Mutating a minibinder against an archaeal eL8-family protein

The target is the ribosomal protein eL8/eL30/eS12/Gadd45 domain-containing protein from Candidatus Woesearchaeota archaeon.

Target sequence: MVAITTVIKDKKKLVFGKAETLRILKEGKLAEVFLTTNLNDKESYKRLAALTDTKVNVIKQTNDELGALCRKPYAISIIGLKK

Starting binder: MSGLSDEEKLELFVETGDDSILEDVEYGEVYAASYRAVKAFEKGDYDEIIRLASKSDELDDAVESAVEKYIEYRSKGMTPLDVVLYQLRQVLNQ

Predicted structure:
């Protein structure tokens, strides 16, 4: 299990938020996506990830908790790690 | 606005509606859009919420987050200003 706190230390490869992450996921440019525990409709993201060979991690944090860990002024439901 | 904290600048923005107050505040555009989205939500102006969220990927997330926070806590006395003060305090890690 990859710890989300370790992943967010390398910000150069990170994509934050639903809209940007979904766009780059569809382009096949993500190695991994991290879905928060309270994200609705995780299955849609898992299906898209399977089509693009993107690893999916469901993390224990909520969107509020992930936003705080990233020090953003808003909740973050998804982050992506670029290839 | 030399000498005002980011918190004081945010309060002044809410009082005046003047976005220029937030020009030197980190995430100032986020706070302005979030506040306006919450105010639009109060009025039922959902087209305005969509317009604000459409400005960028960051603002899409920020507007959604702000309105959800307000919906969750308005019955406990959270005001539109309180929502954006909460956002600012997240950045300040307080």
């Amino acid at each position: 299990m990859v710890a989300i706190t370790t992943v967010i230390k390398d910000k150069k490869k990170l994509v934050f938020g639903k809209a940007e992450t979904l766009r780059i996921l569809k382009e096949g440019k993500l190695a991994e996506v991290f879905l928060t525990t309270n994200l609705n409709d995780k299955e849609s993201y898992k299906r898209l990830a399977a089509l693009t060979d993107t690893k999916v991690n469901v993390i224990k944090q909520t969107n509020d908790e992930l936003g705080a860990l990233c020090r953003k002024p808003y909740a973050i439901s998804i982050i992506g790690l670029k290839k | 606005m030399s000498g005002l904290s980011d918190e004081e600048k945010l309060e002044l923005f809410v009082e005046t509606g003047d976005d220029s107050i937030l020009e030197d505040v980190e995430y100032g555009e986020v706070y302005a859009a979030s506040y306006r989205a919450v105010k639009a939500f109060e009025k039922g102006d959902y087209d305005e919420i969509i317009r604000l969220a459409s400005k960028s990927d960051e603002l899409d997330d920020a507007v959604e987050s702000a309105v959800e926070k307000y919906i969750e806590y308005r019955s406990k006395g959270m005001t539109p200003l309180d929502v954006v003060l909460y956002q600012l305090r997240q950045v300040l890690n307080q």

Every structure described here, and every gain, loss or tie, is computed rather than measured.

1. Mutating the binder's lysine 69 to leucine and valine 91 to glutamate scores below the start, which remains the working design. Leu69 cannot replace the salt bridge to target Asp64. Glu91 still touches target Pro73, though binder Val30 no longer does. Either the lost charge pair or an acid beside the nonpolar proline could be responsible.

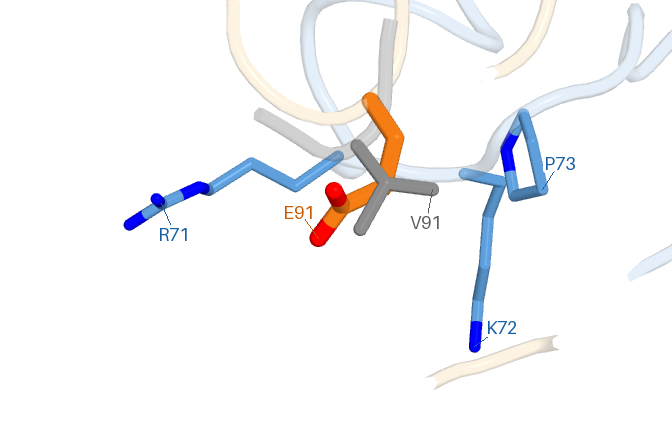
Valine 91 to glutamate near target Arg71, Lys72 and Pro73, with the old side chain gray, the new one orange and target residues blue. In every panel, a dashed line is a polar contact in that particular model; the text follows the consensus of the predictions, so the two can differ.

2. Aspartate 57 to asparagine with alanine 62 to asparagine scores far below the working design. Binder Asp57 had a salt bridge to target Arg23, and Ala62 lay against target Tyr74. The variant has no reliable modelled placement, so lost charge and crowding are only possible explanations.

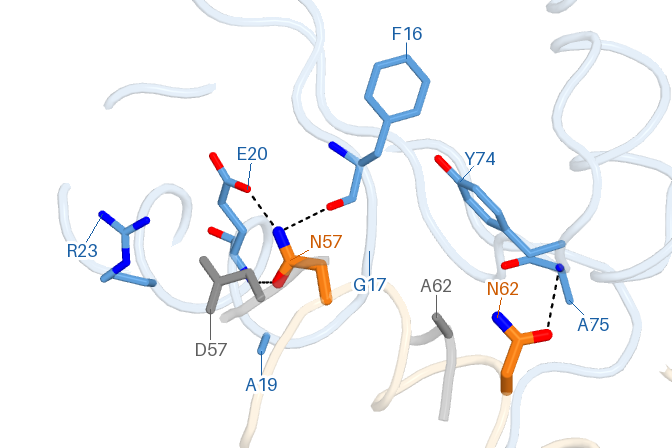
Aspartate 57 and alanine 62 each to asparagine, with target Ala19, Glu20, Arg23 and Tyr74.

3. With valine 30 to tryptophan and alanine 62 to leucine, the binder scores far below the working design. Both small originals touched target Tyr74, and Val30 also met target Pro73. No convincing complex emerges, perhaps because the larger side chains leave those rings too little room.

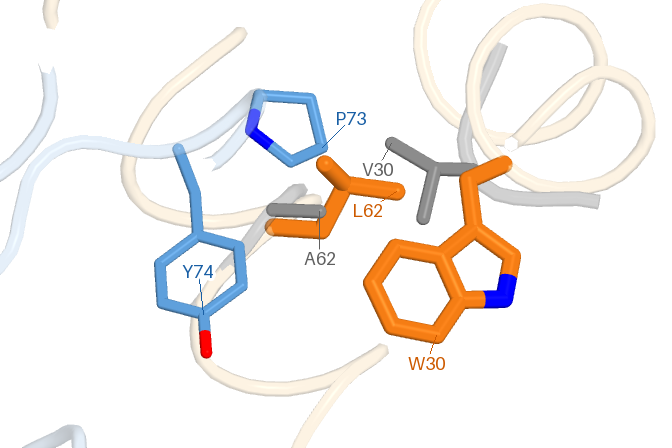
Valine 30 to tryptophan and alanine 62 to leucine, beside target Pro73 and Tyr74.

4. Glutamine 90 to aspartate scores below the working design. Gln90, in helix 6, grazed target Gly67, Ala68, Lys72 and Pro73, whereas the shorter acid brushes only Lys72. Binder Val30 also loses Pro73, suggesting that even this peripheral position affects the fit.

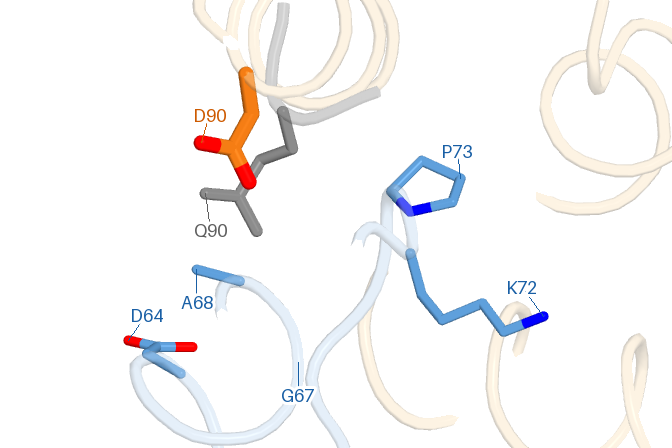
Glutamine 90 to aspartate, with target Gly67, Ala68, Lys72 and Pro73.

5. Pairing alanine 62 to threonine with glutamate 64 to phenylalanine puts the score far below the working design's. Phenylalanine cannot keep Glu64's salt bridge to target Lys18, and branched threonine may crowd target Tyr74. The predicted arrangement is too uncertain to show the new contacts.

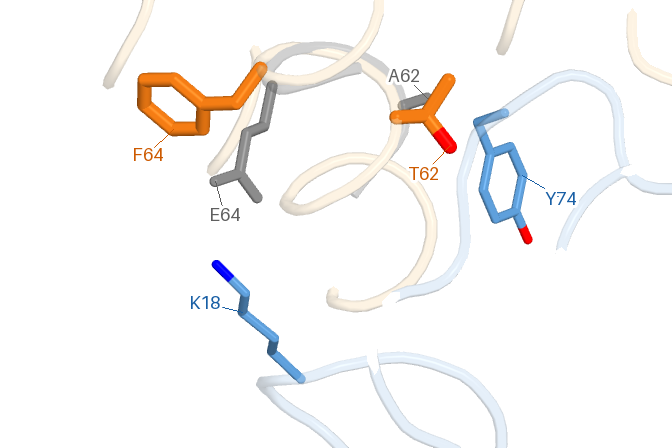
Alanine 62 to threonine and glutamate 64 to phenylalanine, overlaid on the earlier pose beside target Lys18 and Tyr74.

6. This step, glutamate 68 to aspartate plus glutamine 90 to aspartate, scores below the working design. Glu68 had only skimmed target Asn63, and neither new aspartate holds a lasting contact. Elsewhere, binder Tyr27 loses its hydrogen bond to target Lys72, while binder Val30 and Tyr31 leave target Pro73. Asp90 is unfavorable alone, so Asp68's share is unclear.

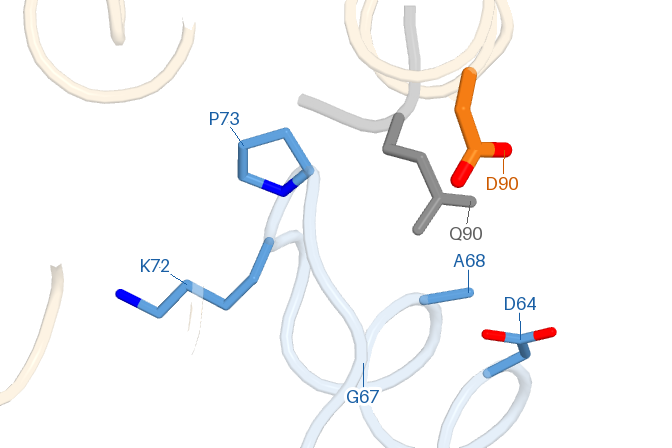
Glutamine 90 to aspartate near target Asp64, Ala68, Lys72 and Pro73.

7. Serine 65 to isoleucine and glutamine 87 to tyrosine together score far below the working design. Ser65 sat against target Tyr74 and hydrogen-bonded to the backbone of target Ala75, while Gln87 touched target Pro73. Isoleucine lacks the hydroxyl and both mutations add bulk, which may be why the binder cannot be placed with confidence.

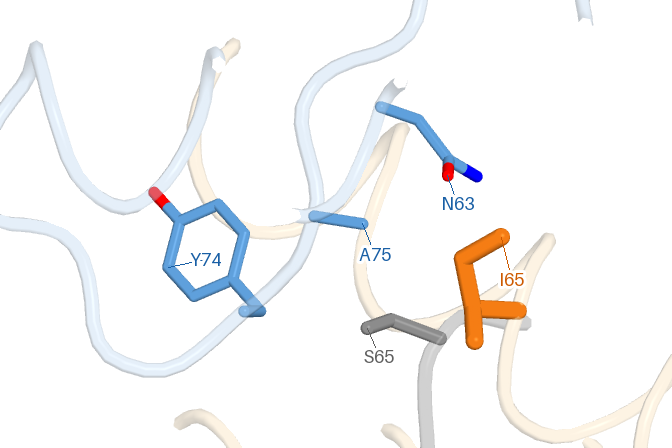
Serine 65 to isoleucine, with target Asn63, Tyr74 and Ala75.

8. Changing tyrosine 27 to alanine scores far below the working design. This loop tyrosine hydrogen-bonded to target Lys72 and rested on target Pro73. Removing its ring and hydroxyl is enough to leave the complex poorly defined, so it looks like an anchor.

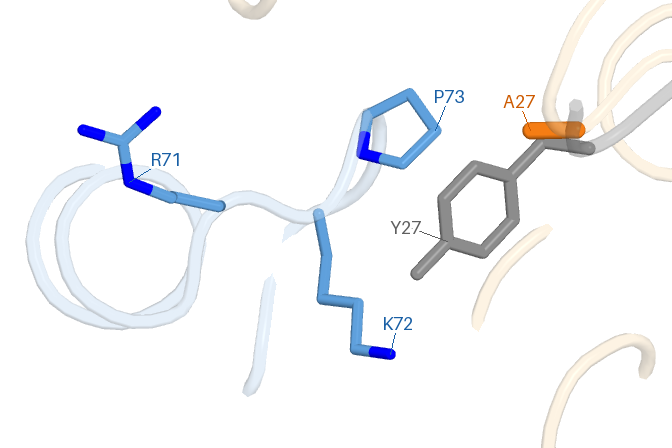
Tyrosine 27 to alanine beside target Arg71, Lys72 and Pro73.

9. At the same position, tyrosine 27 to asparagine scores below the working design. Asn27 keeps contact with target Pro73 but lacks the hydrogen bond to target Lys72. The penalty is milder than alanine's, consistent with a medium side chain supplying part of the ring's surface.

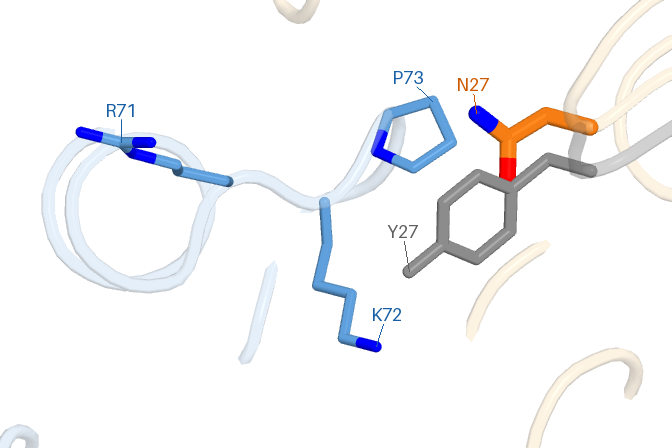
Tyrosine 27 to asparagine beside target Arg71, Lys72 and Pro73.

10. Glutamate 58 to leucine scores about level with the working design and is not kept. Leucine still lies against target Tyr74 but cannot hydrogen-bond to it. Binder Ala62 loses that ring, while binder Val91 gains target Lys72, so the changes may roughly cancel.

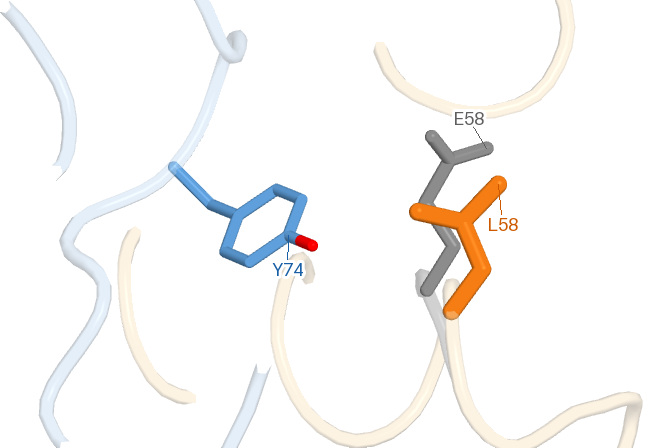
Glutamate 58 to leucine next to target Tyr74.

11. Aspartate 61 to asparagine roughly ties with the working design, so Asp61 stays. The amide keeps contact with target Tyr74 and trades target Gly17 for a hydrogen bond to the backbone of target Phe16. Possibly offsetting this, binder Tyr27 loses its bond to target Lys72, and binder Asp57 leaves target Ala19.

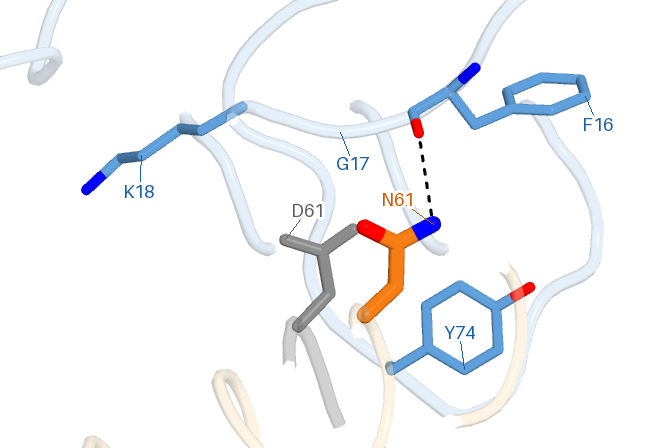
Aspartate 61 to asparagine, with target Phe16, Gly17, Lys18 and Tyr74.

12. Combining aspartate 60 to methionine with alanine 62 to tyrosine scores far below the working design. Asp60 only grazed target Ala19, and the variant yields no trustworthy pose. Asparagine, leucine, threonine and tyrosine at binder position 62 all accompany large drops. That suggests tight space against target Tyr74, although each comes with a second mutation.

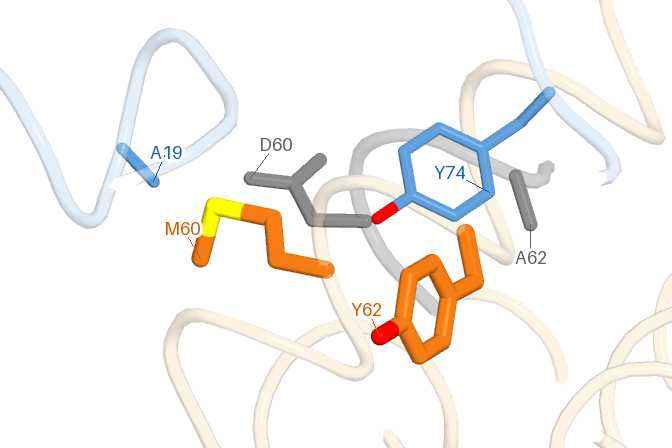
Aspartate 60 to methionine and alanine 62 to tyrosine, near target Ala19 and Tyr74.

13. Tyrosine 27 to tryptophan with valine 91 to tryptophan scores far above the working design, and both are carried forward. Both indoles touch target Pro73, and Trp91 also reaches target Arg71. Position 27 loses its hydrogen bond to target Lys72, but binder Glu58 gains a salt bridge to that lysine. Binder Val30 leaves the proline, and binder Asp57 eases off target Ala19 and Glu20. Broad aromatic faces suit proline rings and arginine side chains, a plausible source of the gain, though neither mutation can be credited separately.

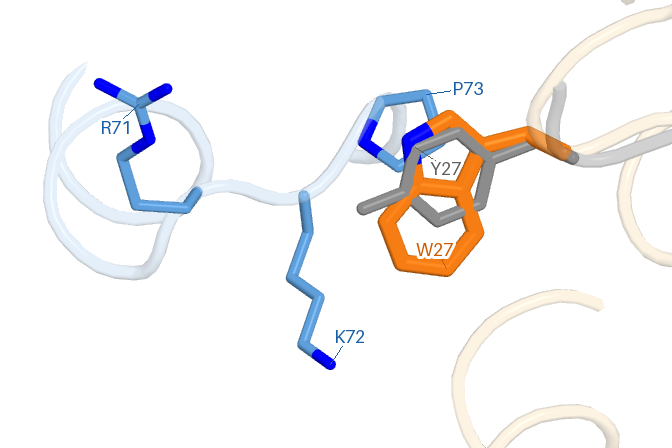
Tyrosine 27 to tryptophan near target Arg71, Lys72 and Pro73, with the old binder overlaid on the new pose.

14. Tyrosine 31 to phenylalanine scores below the new working design. The ring still meets target Pro73, and the hydroxyl had no evident target partner, so local contacts do not explain the drop. Farther off, binder Glu58, Glu64 and Glu68 lose packing against target Lys72, Gly17 and Lys18 respectively, which may reflect a shift in seating.

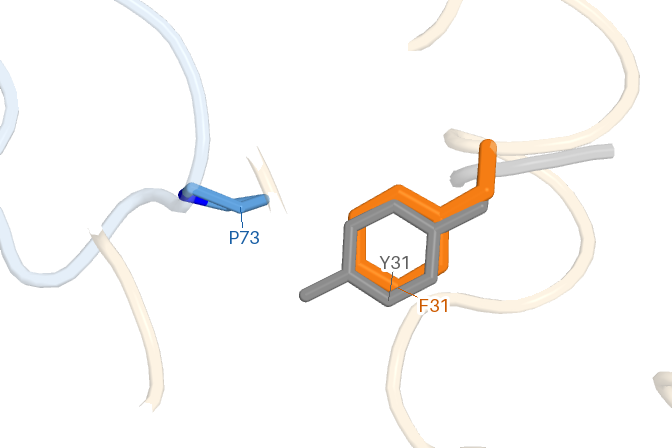
Tyrosine 31 to phenylalanine beside target Pro73.

15. Aspartate 61 to asparagine, now alongside both tryptophans, scores above the working design and is kept. Where Asp61 touched only target Tyr74, Asn61 also touches target Phe16. A neutral amide may suit these aromatic neighbors, but the tie in step 11 shows that its predicted benefit depends on the rest of the binder.

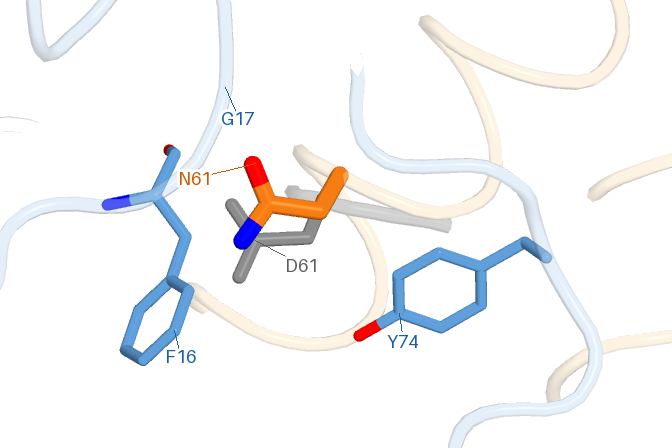
Aspartate 61 to asparagine, with target Phe16, Gly17 and Tyr74.

16. With glutamate 58 to tyrosine and glutamine 94 to arginine, the score falls below the working design's. Tyr58 gives up the salt bridge to target Lys72 and the hydrogen bond to target Tyr74, which it merely brushes. Gln94 had touched target Ala68 and bonded to the Lys72 backbone, whereas Arg94 brings positive charge near target Arg71. Either change could outweigh the contacts both binder tryptophans gain with that lysine.

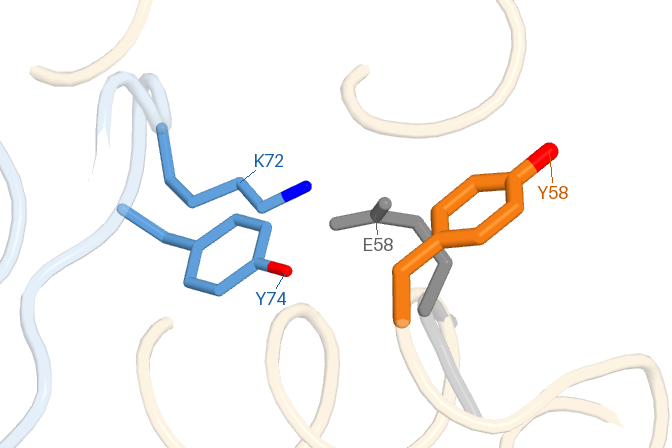
Glutamate 58 to tyrosine beside target Lys72 and Tyr74.

17. Aspartate 60 to glutamate scores above the working design and joins it. Both acids sit near target Glu20, but the longer one also forms a salt bridge with target Arg23, probably thanks to its extra methylene. Binder Val30 regains target Tyr74, and binder Asn61 switches from packing against target Phe16 to hydrogen-bonding with its backbone.

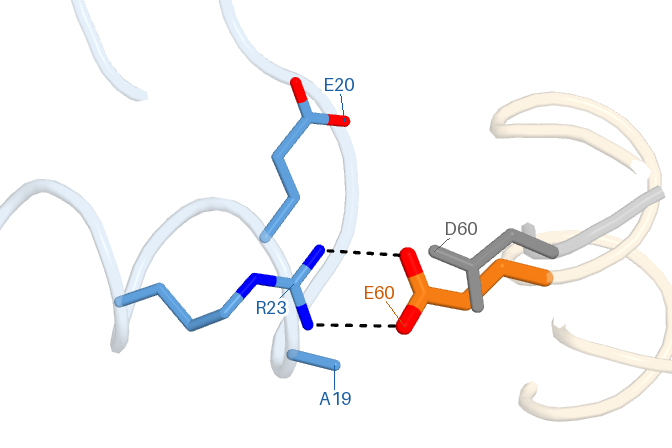
Aspartate 60 to glutamate, with target Ala19, Glu20 and Arg23.

18. Tryptophan 91 to valine plus glutamine 94 to arginine scores below the working design. Val91 keeps target Pro73 but loses target Arg71, and binder Tyr31 leaves the proline. Arg94 loses target Ala68, yet bonds to the target backbone at Arg71 and Lys72. The missing indole is a reasonable suspect, but Arg94 also appears in step 16's drop.

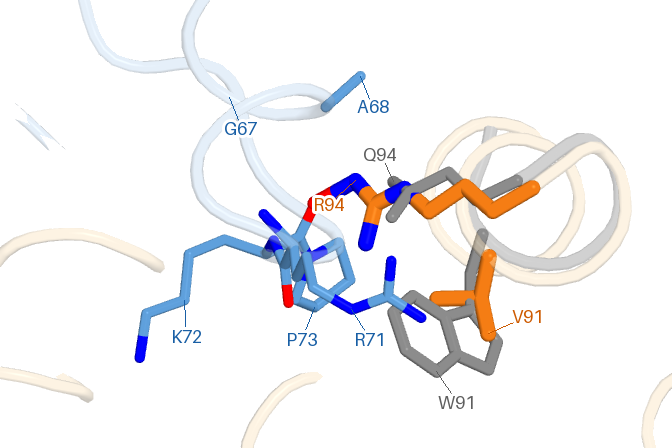
Tryptophan 91 to valine and glutamine 94 to arginine, near target Ala68, Arg71, Lys72 and Pro73.

The best design overall comes from step 17 and scores far above the start. It carries tyrosine 27 to tryptophan, aspartate 60 to glutamate, aspartate 61 to asparagine and valine 91 to tryptophan, and its interface is predicted with confidence.

Final binder: MSGLSDEEKLELFVETGDDSILEDVEWGEVYAASYRAVKAFEKGDYDEIIRLASKSDELENAVESAVEKYIEYRSKGMTPLDVVLYQLRQWLNQ

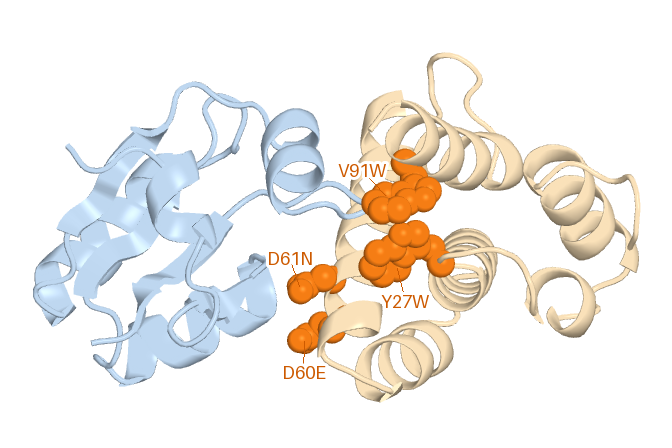
The final complex, with the target pale blue, the binder pale orange and the mutated side chains as orange spheres.

The predictions favor a binder that surrounds target Pro73 and Tyr74. Around the proline, they prefer large aromatics: the binder's tryptophans 27 and 91, and tyrosine over phenylalanine at 31, with Gln87 alongside. Against the target tyrosine, the favored design keeps small side chains at Val30, Ala62 and Ser65, the last also bonding to the target backbone.

Around that center, the models favor matched polar groups with enough reach. Binder Glu58, Glu60, Glu68 and Lys69 pair with target Lys72, Arg23, Lys18 and Asp64 respectively, although leucine at 58 is tolerated in the starting design. Binder Asn61, Glu64 and Gln94 hydrogen-bond to the target backbone.

The predictions argue against shrinking binder position 27 or putting aspartate at 90. Less directly, since the evidence comes from paired mutations, they also discourage bulk at 30, 65 and especially 62, removal of the charges at 57, 64 or 69, and arginine at 94.